The site on this target, a colicin D immunity protein domain-containing protein from Nitrospira sp., posed a problem of mixed chemistry. Its largely helical surface was rich in carboxylates, which are costly to bury without polar partners, yet among them lay aromatic and aliphatic side chains suited to nonpolar contact. The binder was an antibody Fv. All structures and binding effects reported here came from prediction, and none was measured.

Target sequence: MNYRTQLMKRIEALLSGQCSVEEFRENYYYYFLEEVPDDALDDDELYFFGDIQEMLDQTADDLDEEHRKHGWMSNEEYIAWVRKDLEAFLMGKYDPSGKEK

Starting design: VH: QVQLKESGPGLVAPSQSLSITCTVSGLPLSLIDVNWVRQPPGKGLEWLGMINAFDDKLYNSTLKSRLSISKDNSKSQIFLKMNSLQTIDDARYYCVRLNRLRPGDLYWGQGTLVTVSA VL: QAVVTQESALTTSPGETVTLTCRSSTGGARLLRNLNWVQEKPDHLFTGLIGARSNRMPGVPARFSGSLIGDKAALTITGAQTEDEAIYFCALYVKGRWVFGGGTKLTVL

Here is the predicted structure of the unmutated complex.
């Protein structure tokens, strides 16, 4: 099984509108966390696919001010964010260094 | 000010079940994930599992068959249940917020001691 | 599965700068961006010091700082004080789960 290919298929279905963010949460979140082996991805892939999974924990529609203050994003904002990060990843410009200023 | 406080039975007979309640104040459970961690006497820390704002759950793989985490958002409570306790489960049990994405969101409860008496 | 390694013990003196380190067996330093630092004081009192991306918790003294140095996460105490005598754990986030180091006992004499 090529796990990178399977993860990319799920992301592409989200970005093309073939599934909702809620459906994506159901078919991406646990797949990444529990079905993809820890050693199946390199570090850059772990950061990229992991960031997509982690942000789902803070993504929902109908956000109030308190959720916004705690860094939550709407489903529409999440899709736009994923599209931008995927483009960077595919161009080799994704930088998950962990260094923060 | 965010606080987490654990409440448990103290003493449990071998082979019985453990139930611990974590009460969270200062943040609604709809905003955060909460983790369970234990520290056996004289030993290091062991992560047990977590529950997030969407009721997604992950468990320590070696303990998964004995663990259950649930919550009640309206009471700001998270529950840990562990079955089939033995003396190796002696520990101080903590509910904790471990910081994944948010600076300033790293909180530990005071812990509750659980002793499995023979 | 990841193994997180810390110094078992370090000794420093008041006013000195001391650096505690934490490394992972399963990845490069990039996984360390999600590492937390936690202080344990007597009677099992845990206080979060440094969160993800080396961010200091509100109310934690400025003498505590987190960084990445080579393949290690580092907790630096600039101008250690006697009250900093404690056990320091790092906690590493890997794919939804947390792995703790064995803890470093810091003695301030």

Numbering ran sequentially along each chain. Binder residues are marked VH or VL, and unmarked residues belong to the target. Each mutant was made from, and compared with, the best design so far, called the parent sequence.

The first mutant combined VH L101F and VH G104D in CDR-H3. The leucine had rested against E54 and Q58, while the glycine made no steady contact. This binder was predicted to be a stronger hit and became the parent sequence. The phenylalanine kept the same partners, and the aspartate stayed clear of the target. A broader nonpolar face may have covered the E54 and Q58 side chains better, although neither change was tested alone.

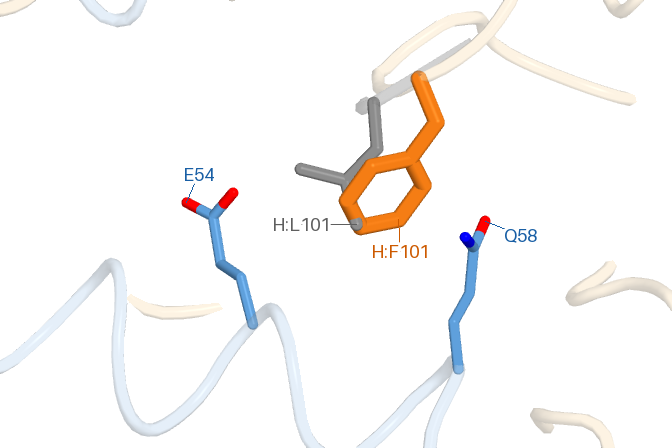
VH L101F beside E54 and Q58, with the old side chain in gray, the new one in orange and target residues in blue. Dashes in these pictures mark polar contacts in a single prediction; the discussion ignores those that don't recur across predictions.

VH D33T, VH R102L and VL L31I came next. The aspartate had no steady partner, the arginine lay against H70 and hydrogen-bonded to its backbone, and the leucine touched L46 and made a backbone hydrogen bond to Y47. Predicted affinity increased, and all three changes were carried forward. The threonine grazed D57, the isoleucine grazed Y47, and VH L102 had no steady contact, while VH F101 gained M55 and VH N52 settled against D57. Removing a negative charge near D57 may have helped.

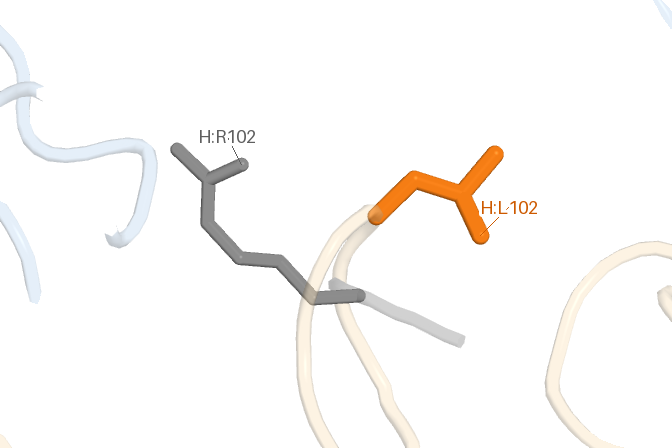
VH R102L, with the old binder laid onto the new pose and no target residue close enough to draw.

VH L58V shortened a CDR-H2 side chain that touched L33 and E34, and VL G27D replaced a CDR-L1 glycine whose backbone hydrogen-bonded to D43. Mutant and parent sequence were predicted to bind about equally, so the changes were dropped. The valine scarcely reached L33. The aspartate contacted and hydrogen-bonded to Y47 but sat near the like-charged D43, so gains and losses may have cancelled.

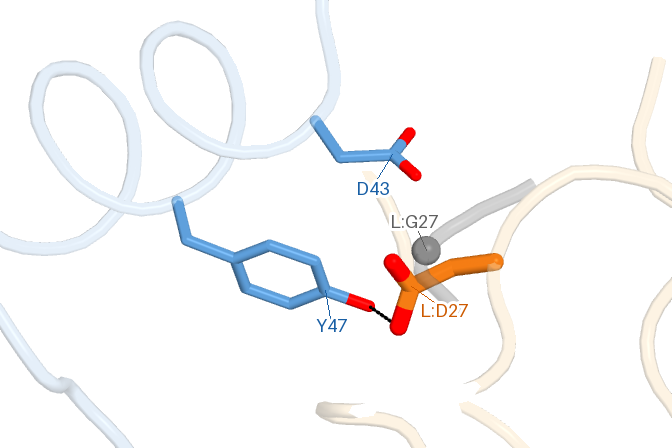
VL G27D with D43 and Y47.

In CDR-L1, VL G28S and VL L32Y replaced a glycine that brushed D43 and a leucine without steady contact. The resulting binder was a comparable hit in the predictions, and the parent sequence stood. The serine hydrogen-bonded to D43, the tyrosine found no partner, and VH F101 lost M55. New hydrogen bonds at the edge of a site often add little, because water already satisfies those groups.

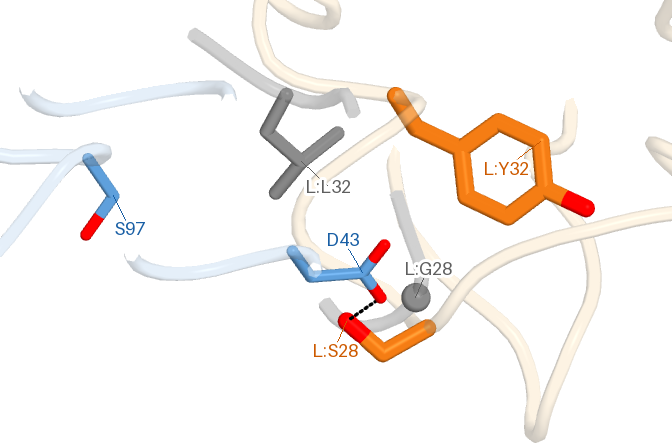
VL G28S and VL L32Y with D43 and S97.

Another mutant carried VH A53P, VL R30V and VL G96S. The CDR-H2 alanine had touched W72, the arginine had formed a salt bridge with D44 and lain against Y47 and P96, and the CDR-L3 glycine had just reached L33. Computed affinity rose, making this the new parent sequence. The proline kept W72, the valine made no steady contact, and the serine met L33 and hydrogen-bonded to Q53. VH P28 and VH L102 now touched H70, and VH L31 touched W72. Stiffer loops and the added hydrogen bond may have outweighed the lost salt bridge.

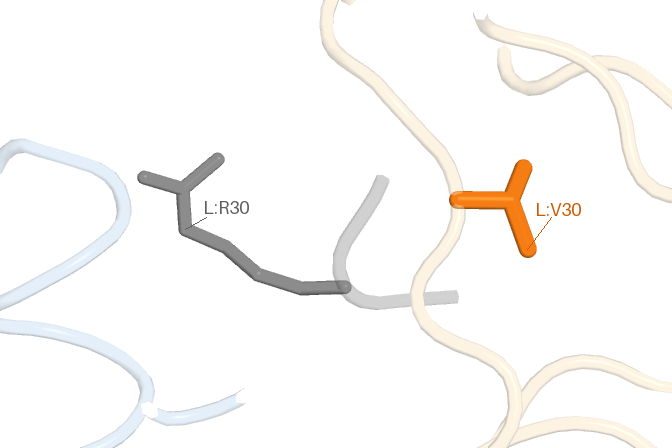
VL R30V, with the old binder laid onto the new pose and no target residue near enough to show.

VH P28V and VH P53T replaced prolines lying against H70 and W72, respectively. They were joined by VL R33T, at an arginine that paired with D51, hydrogen-bonded to Y94 and touched E100. This mutant was predicted to bind more weakly and was discarded. Both VH replacements kept their partners and added hydrogen bonds, but VL T33 only skimmed P96, S97 and G98. Losing the arginine's reach or the prolines' rigidity could explain the decline, even though VH R100 picked up D51.

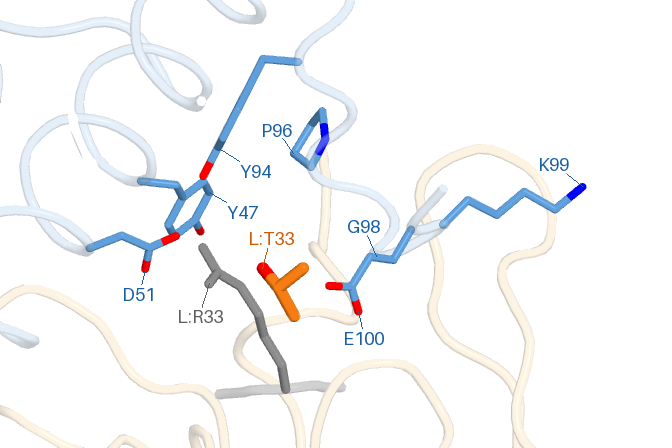
VL R33T with Y47, D51, Y94, P96 and E100.

VH L31M and VH F54Y altered neighbors of W72. The CDR-H1 leucine also touched E66 and H67, and the CDR-H2 phenylalanine also touched R25 and D57. The binder was modelled as a hit comparable to the parent sequence, which was retained. Both new residues preserved those contacts, and the tyrosine hydroxyl reached the T59 backbone. These positions apparently tolerated side chains of similar size and character.

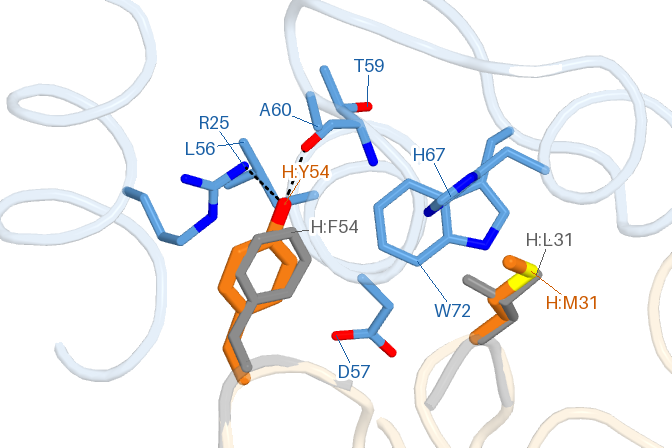
VH F54Y and VH L31M with R25, D57, T59, H67 and W72.

VH L31F, at the leucine beside E66, H67 and W72, was combined with VL Y93W and VL S96V in CDR-L3. The tyrosine had hydrogen-bonded to E54, and the serine to Q53. Predicted affinity fell sharply, and the mutant was rejected. The phenylalanine traded its W72 packing for H70, the tryptophan moved to F32, Y47 and G50, and the valine kept only L33. Nonpolar contact probably could not make up for the lost hydroxyl bonds to E54 and Q53.

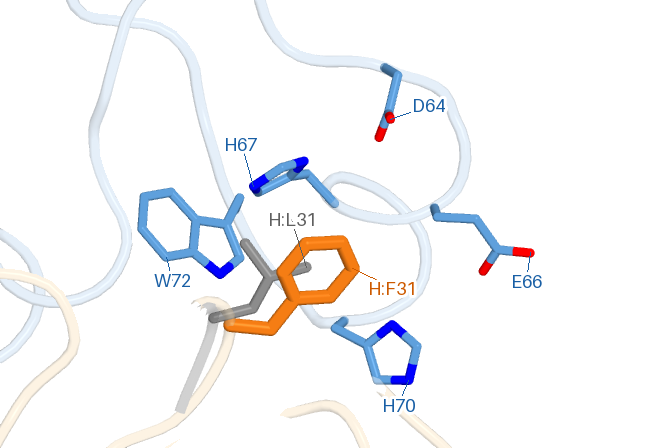
VH L31F with E66, H67, H70 and W72.

VH L31S and VL Y93L revisited two of those positions, alongside VL K95L. The lysine had run past F32, L33 and L46, hydrogen-bonded to the F32 and V36 backbones, and formed a salt bridge with D38. Against the parent sequence, predicted binding was far weaker, and nothing was kept. The serine lost E66, VL L93 touched E54 without a hydrogen bond, and VL L95 retained only F32 and L46. Leucine could mimic the lysine's hydrocarbon stem but not its charged tip, plausibly a major part of the loss.

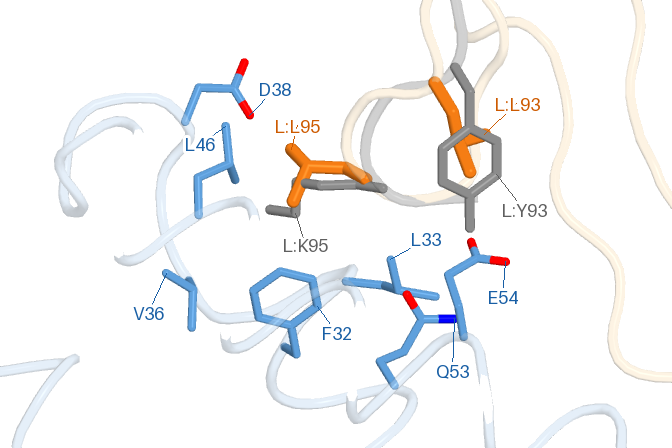
VL K95L and VL Y93L with F32, V36, D38, L46 and E54.

VH P53L and VL I31V changed residues resting on W72 and Y47, respectively. This binder was a much weaker predicted hit and was set aside. The leucine still met W72, but the valine hardly reached Y47. VH L31 lost its backbone hydrogen bond to W72, and VH P28 left H70, suggesting that a larger, less constrained residue at VH 53 had disturbed the adjacent loop.

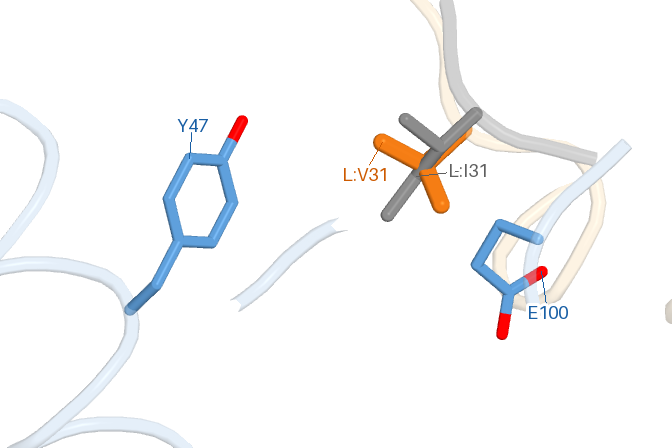
VL I31V with Y47 and E100, the old binder laid onto the new pose.

VH S30N, at a serine just touching W72, was paired with VL S96Y, at the serine contacting L33 and Q53. Modelled affinity dropped steeply, leaving the parent sequence in place. The asparagine remained marginal, while the tyrosine kept L33 but hydrogen-bonded to D57 instead of Q53. The ring was probably too large for a space that serine had fitted.

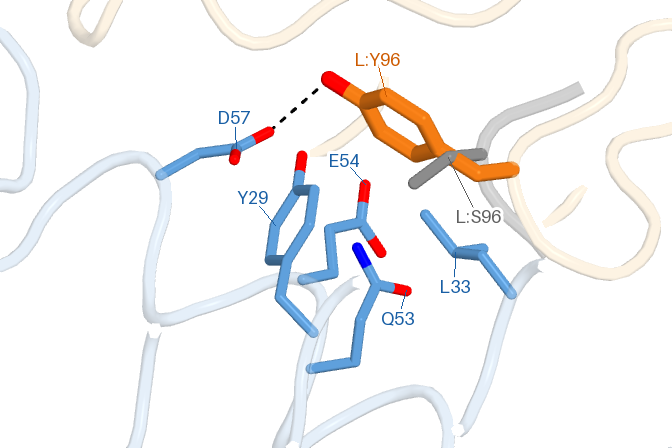
VL S96Y with Y29, L33, Q53 and D57.

VL S96W replaced the same serine, together with VH K57F, at a CDR-H2 lysine whose backbone hydrogen-bonded to Y30. This mutant was predicted to bind far more weakly than the parent sequence and was not kept. The tryptophan touched L33 without bonding to Q53, the phenylalanine had no steady contact, and VH L58 and the framework residue VH K64 both lost E34. Crowding at VL 96 was again a plausible cause, as was removing a positive charge near an acidic surface.

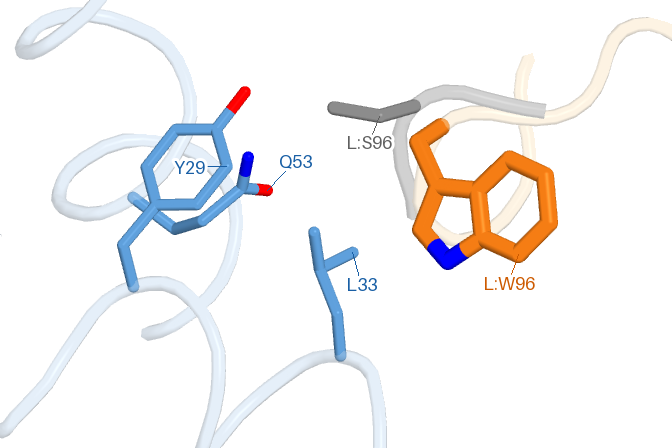
VL S96W with Y29, L33 and Q53.

VH F101N replaced the ring lying across E54, M55 and Q58, and VL R53L replaced a CDR-L2 arginine that touched E100 and hydrogen-bonded to the K99 backbone. The binder was computed to be a weaker hit and was discarded. The asparagine offered only a hydrogen bond to E54, the leucine made no steady contact, and VL R33 lost D51 and Y94. Reduced nonpolar cover over M55 likely contributed.

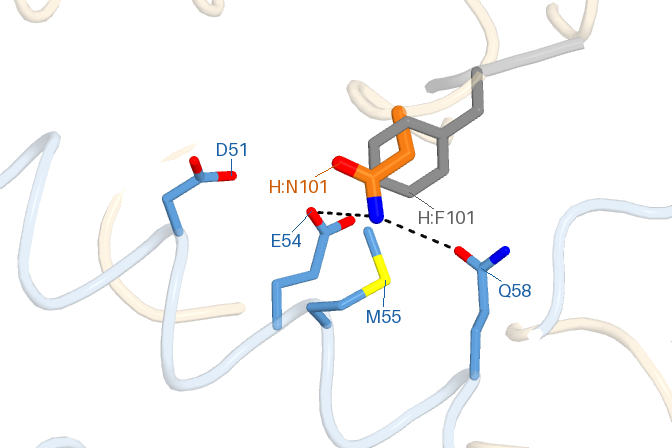
VH F101N with D51, E54, M55 and Q58.

VH F101R was tested at that same ring, with VH P28E and VL R97N. The proline had touched H70, and the arginine had brushed L33 and E34. Predicted affinity decreased greatly, and the parent sequence was retained. VH R101 formed a salt bridge with D51 and kept E54 and M55 but not Q58, while the other new residues had no steady partners. The salt bridge apparently could not offset the lost contacts and the less favorable charges at VH 28 and VL 97.

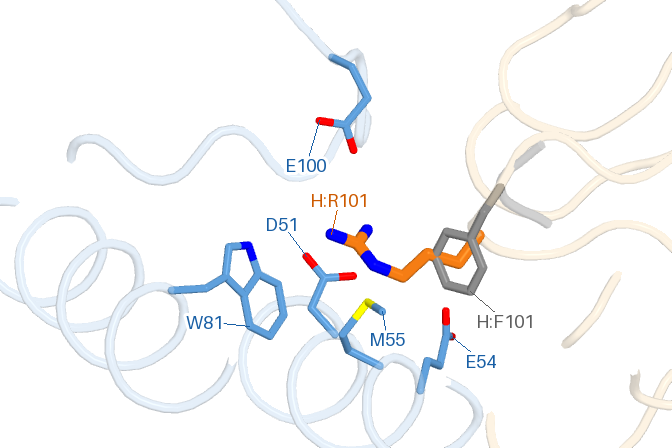
VH F101R with D51, E54 and M55, the old binder laid onto the new pose.

VL N34D changed an asparagine that grazed Y47, and VL R53K changed the arginine beside K99 and E100. Mutant and parent sequence were expected to bind about the same, and neither change was adopted. The aspartate still grazed Y47, the lysine had no steady contact, and VL R33 lost Y94. These contacts near the target's C-terminus therefore seemed dispensable.

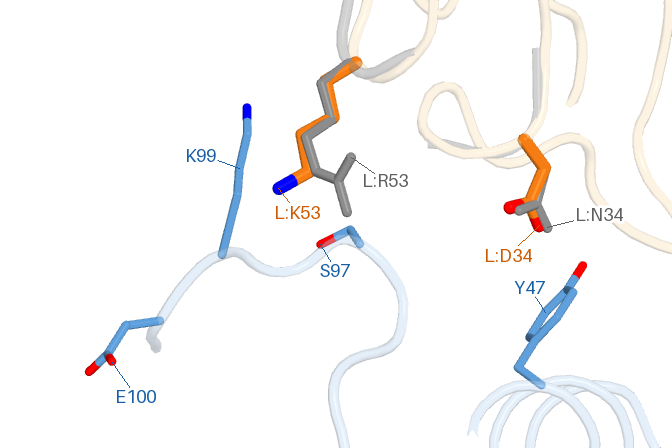
VL R53K and VL N34D with Y47, S97, K99 and E100.

The best design overall carried VH D33T, A53P, L101F, R102L and G104D, with VL R30V, L31I and G96S. It was predicted to bind far better than the starting design, with a confidently modelled interface.

Final design: VH: QVQLKESGPGLVAPSQSLSITCTVSGLPLSLITVNWVRQPPGKGLEWLGMINPFDDKLYNSTLKSRLSISKDNSKSQIFLKMNSLQTIDDARYYCVRLNRFLPDDLYWGQGTLVTVSA VL: QAVVTQESALTTSPGETVTLTCRSSTGGAVILRNLNWVQEKPDHLFTGLIGARSNRMPGVPARFSGSLIGDKAALTITGAQTEDEAIYFCALYVKSRWVFGGGTKLTVL

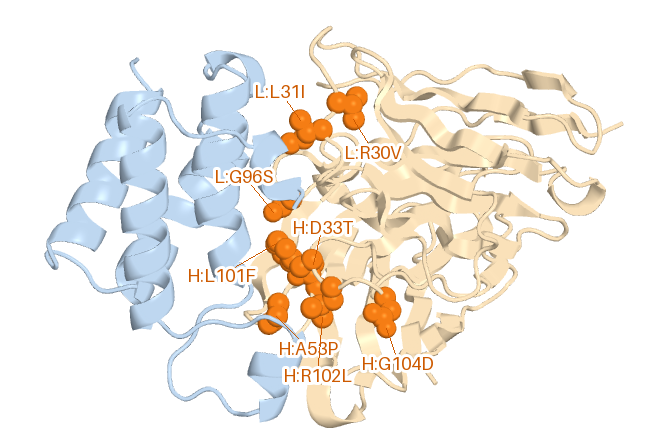
The final complex, with the target in pale blue, the binder in pale orange and side chains that differ from the start as orange spheres.

Because changes came in groups, the preferences at single positions remained inferences. The predictions favored nonpolar cover around W72 and H70, supplied by proline at VH 28 and VH 53, leucine or methionine at VH 31, and phenylalanine or tyrosine at VH 54. They also favored phenylalanine at VH 101 over E54, M55 and Q58, and isoleucine at VL 31 against Y47. Preferred polar partners were VL K95 for D38 and the nearby backbone, VL R33 for D51, VL Y93 for E54, and a small serine at VL 96 for Q53. VH N52, VH D56 and VH R100, which bonded to Y29, Y30, D57 and E54, were never varied.

The predictions disfavored mutants with larger residues at VL 96 or VH 53, polar replacements at VH 101, or nonpolar residues in place of VL Y93 and VL K95. Additional salt bridges and peripheral hydrogen bonds brought no reliable predicted gain. What the models favored on this acidic surface was well-placed charges and hydroxyls set among closely fitting nonpolar side chains.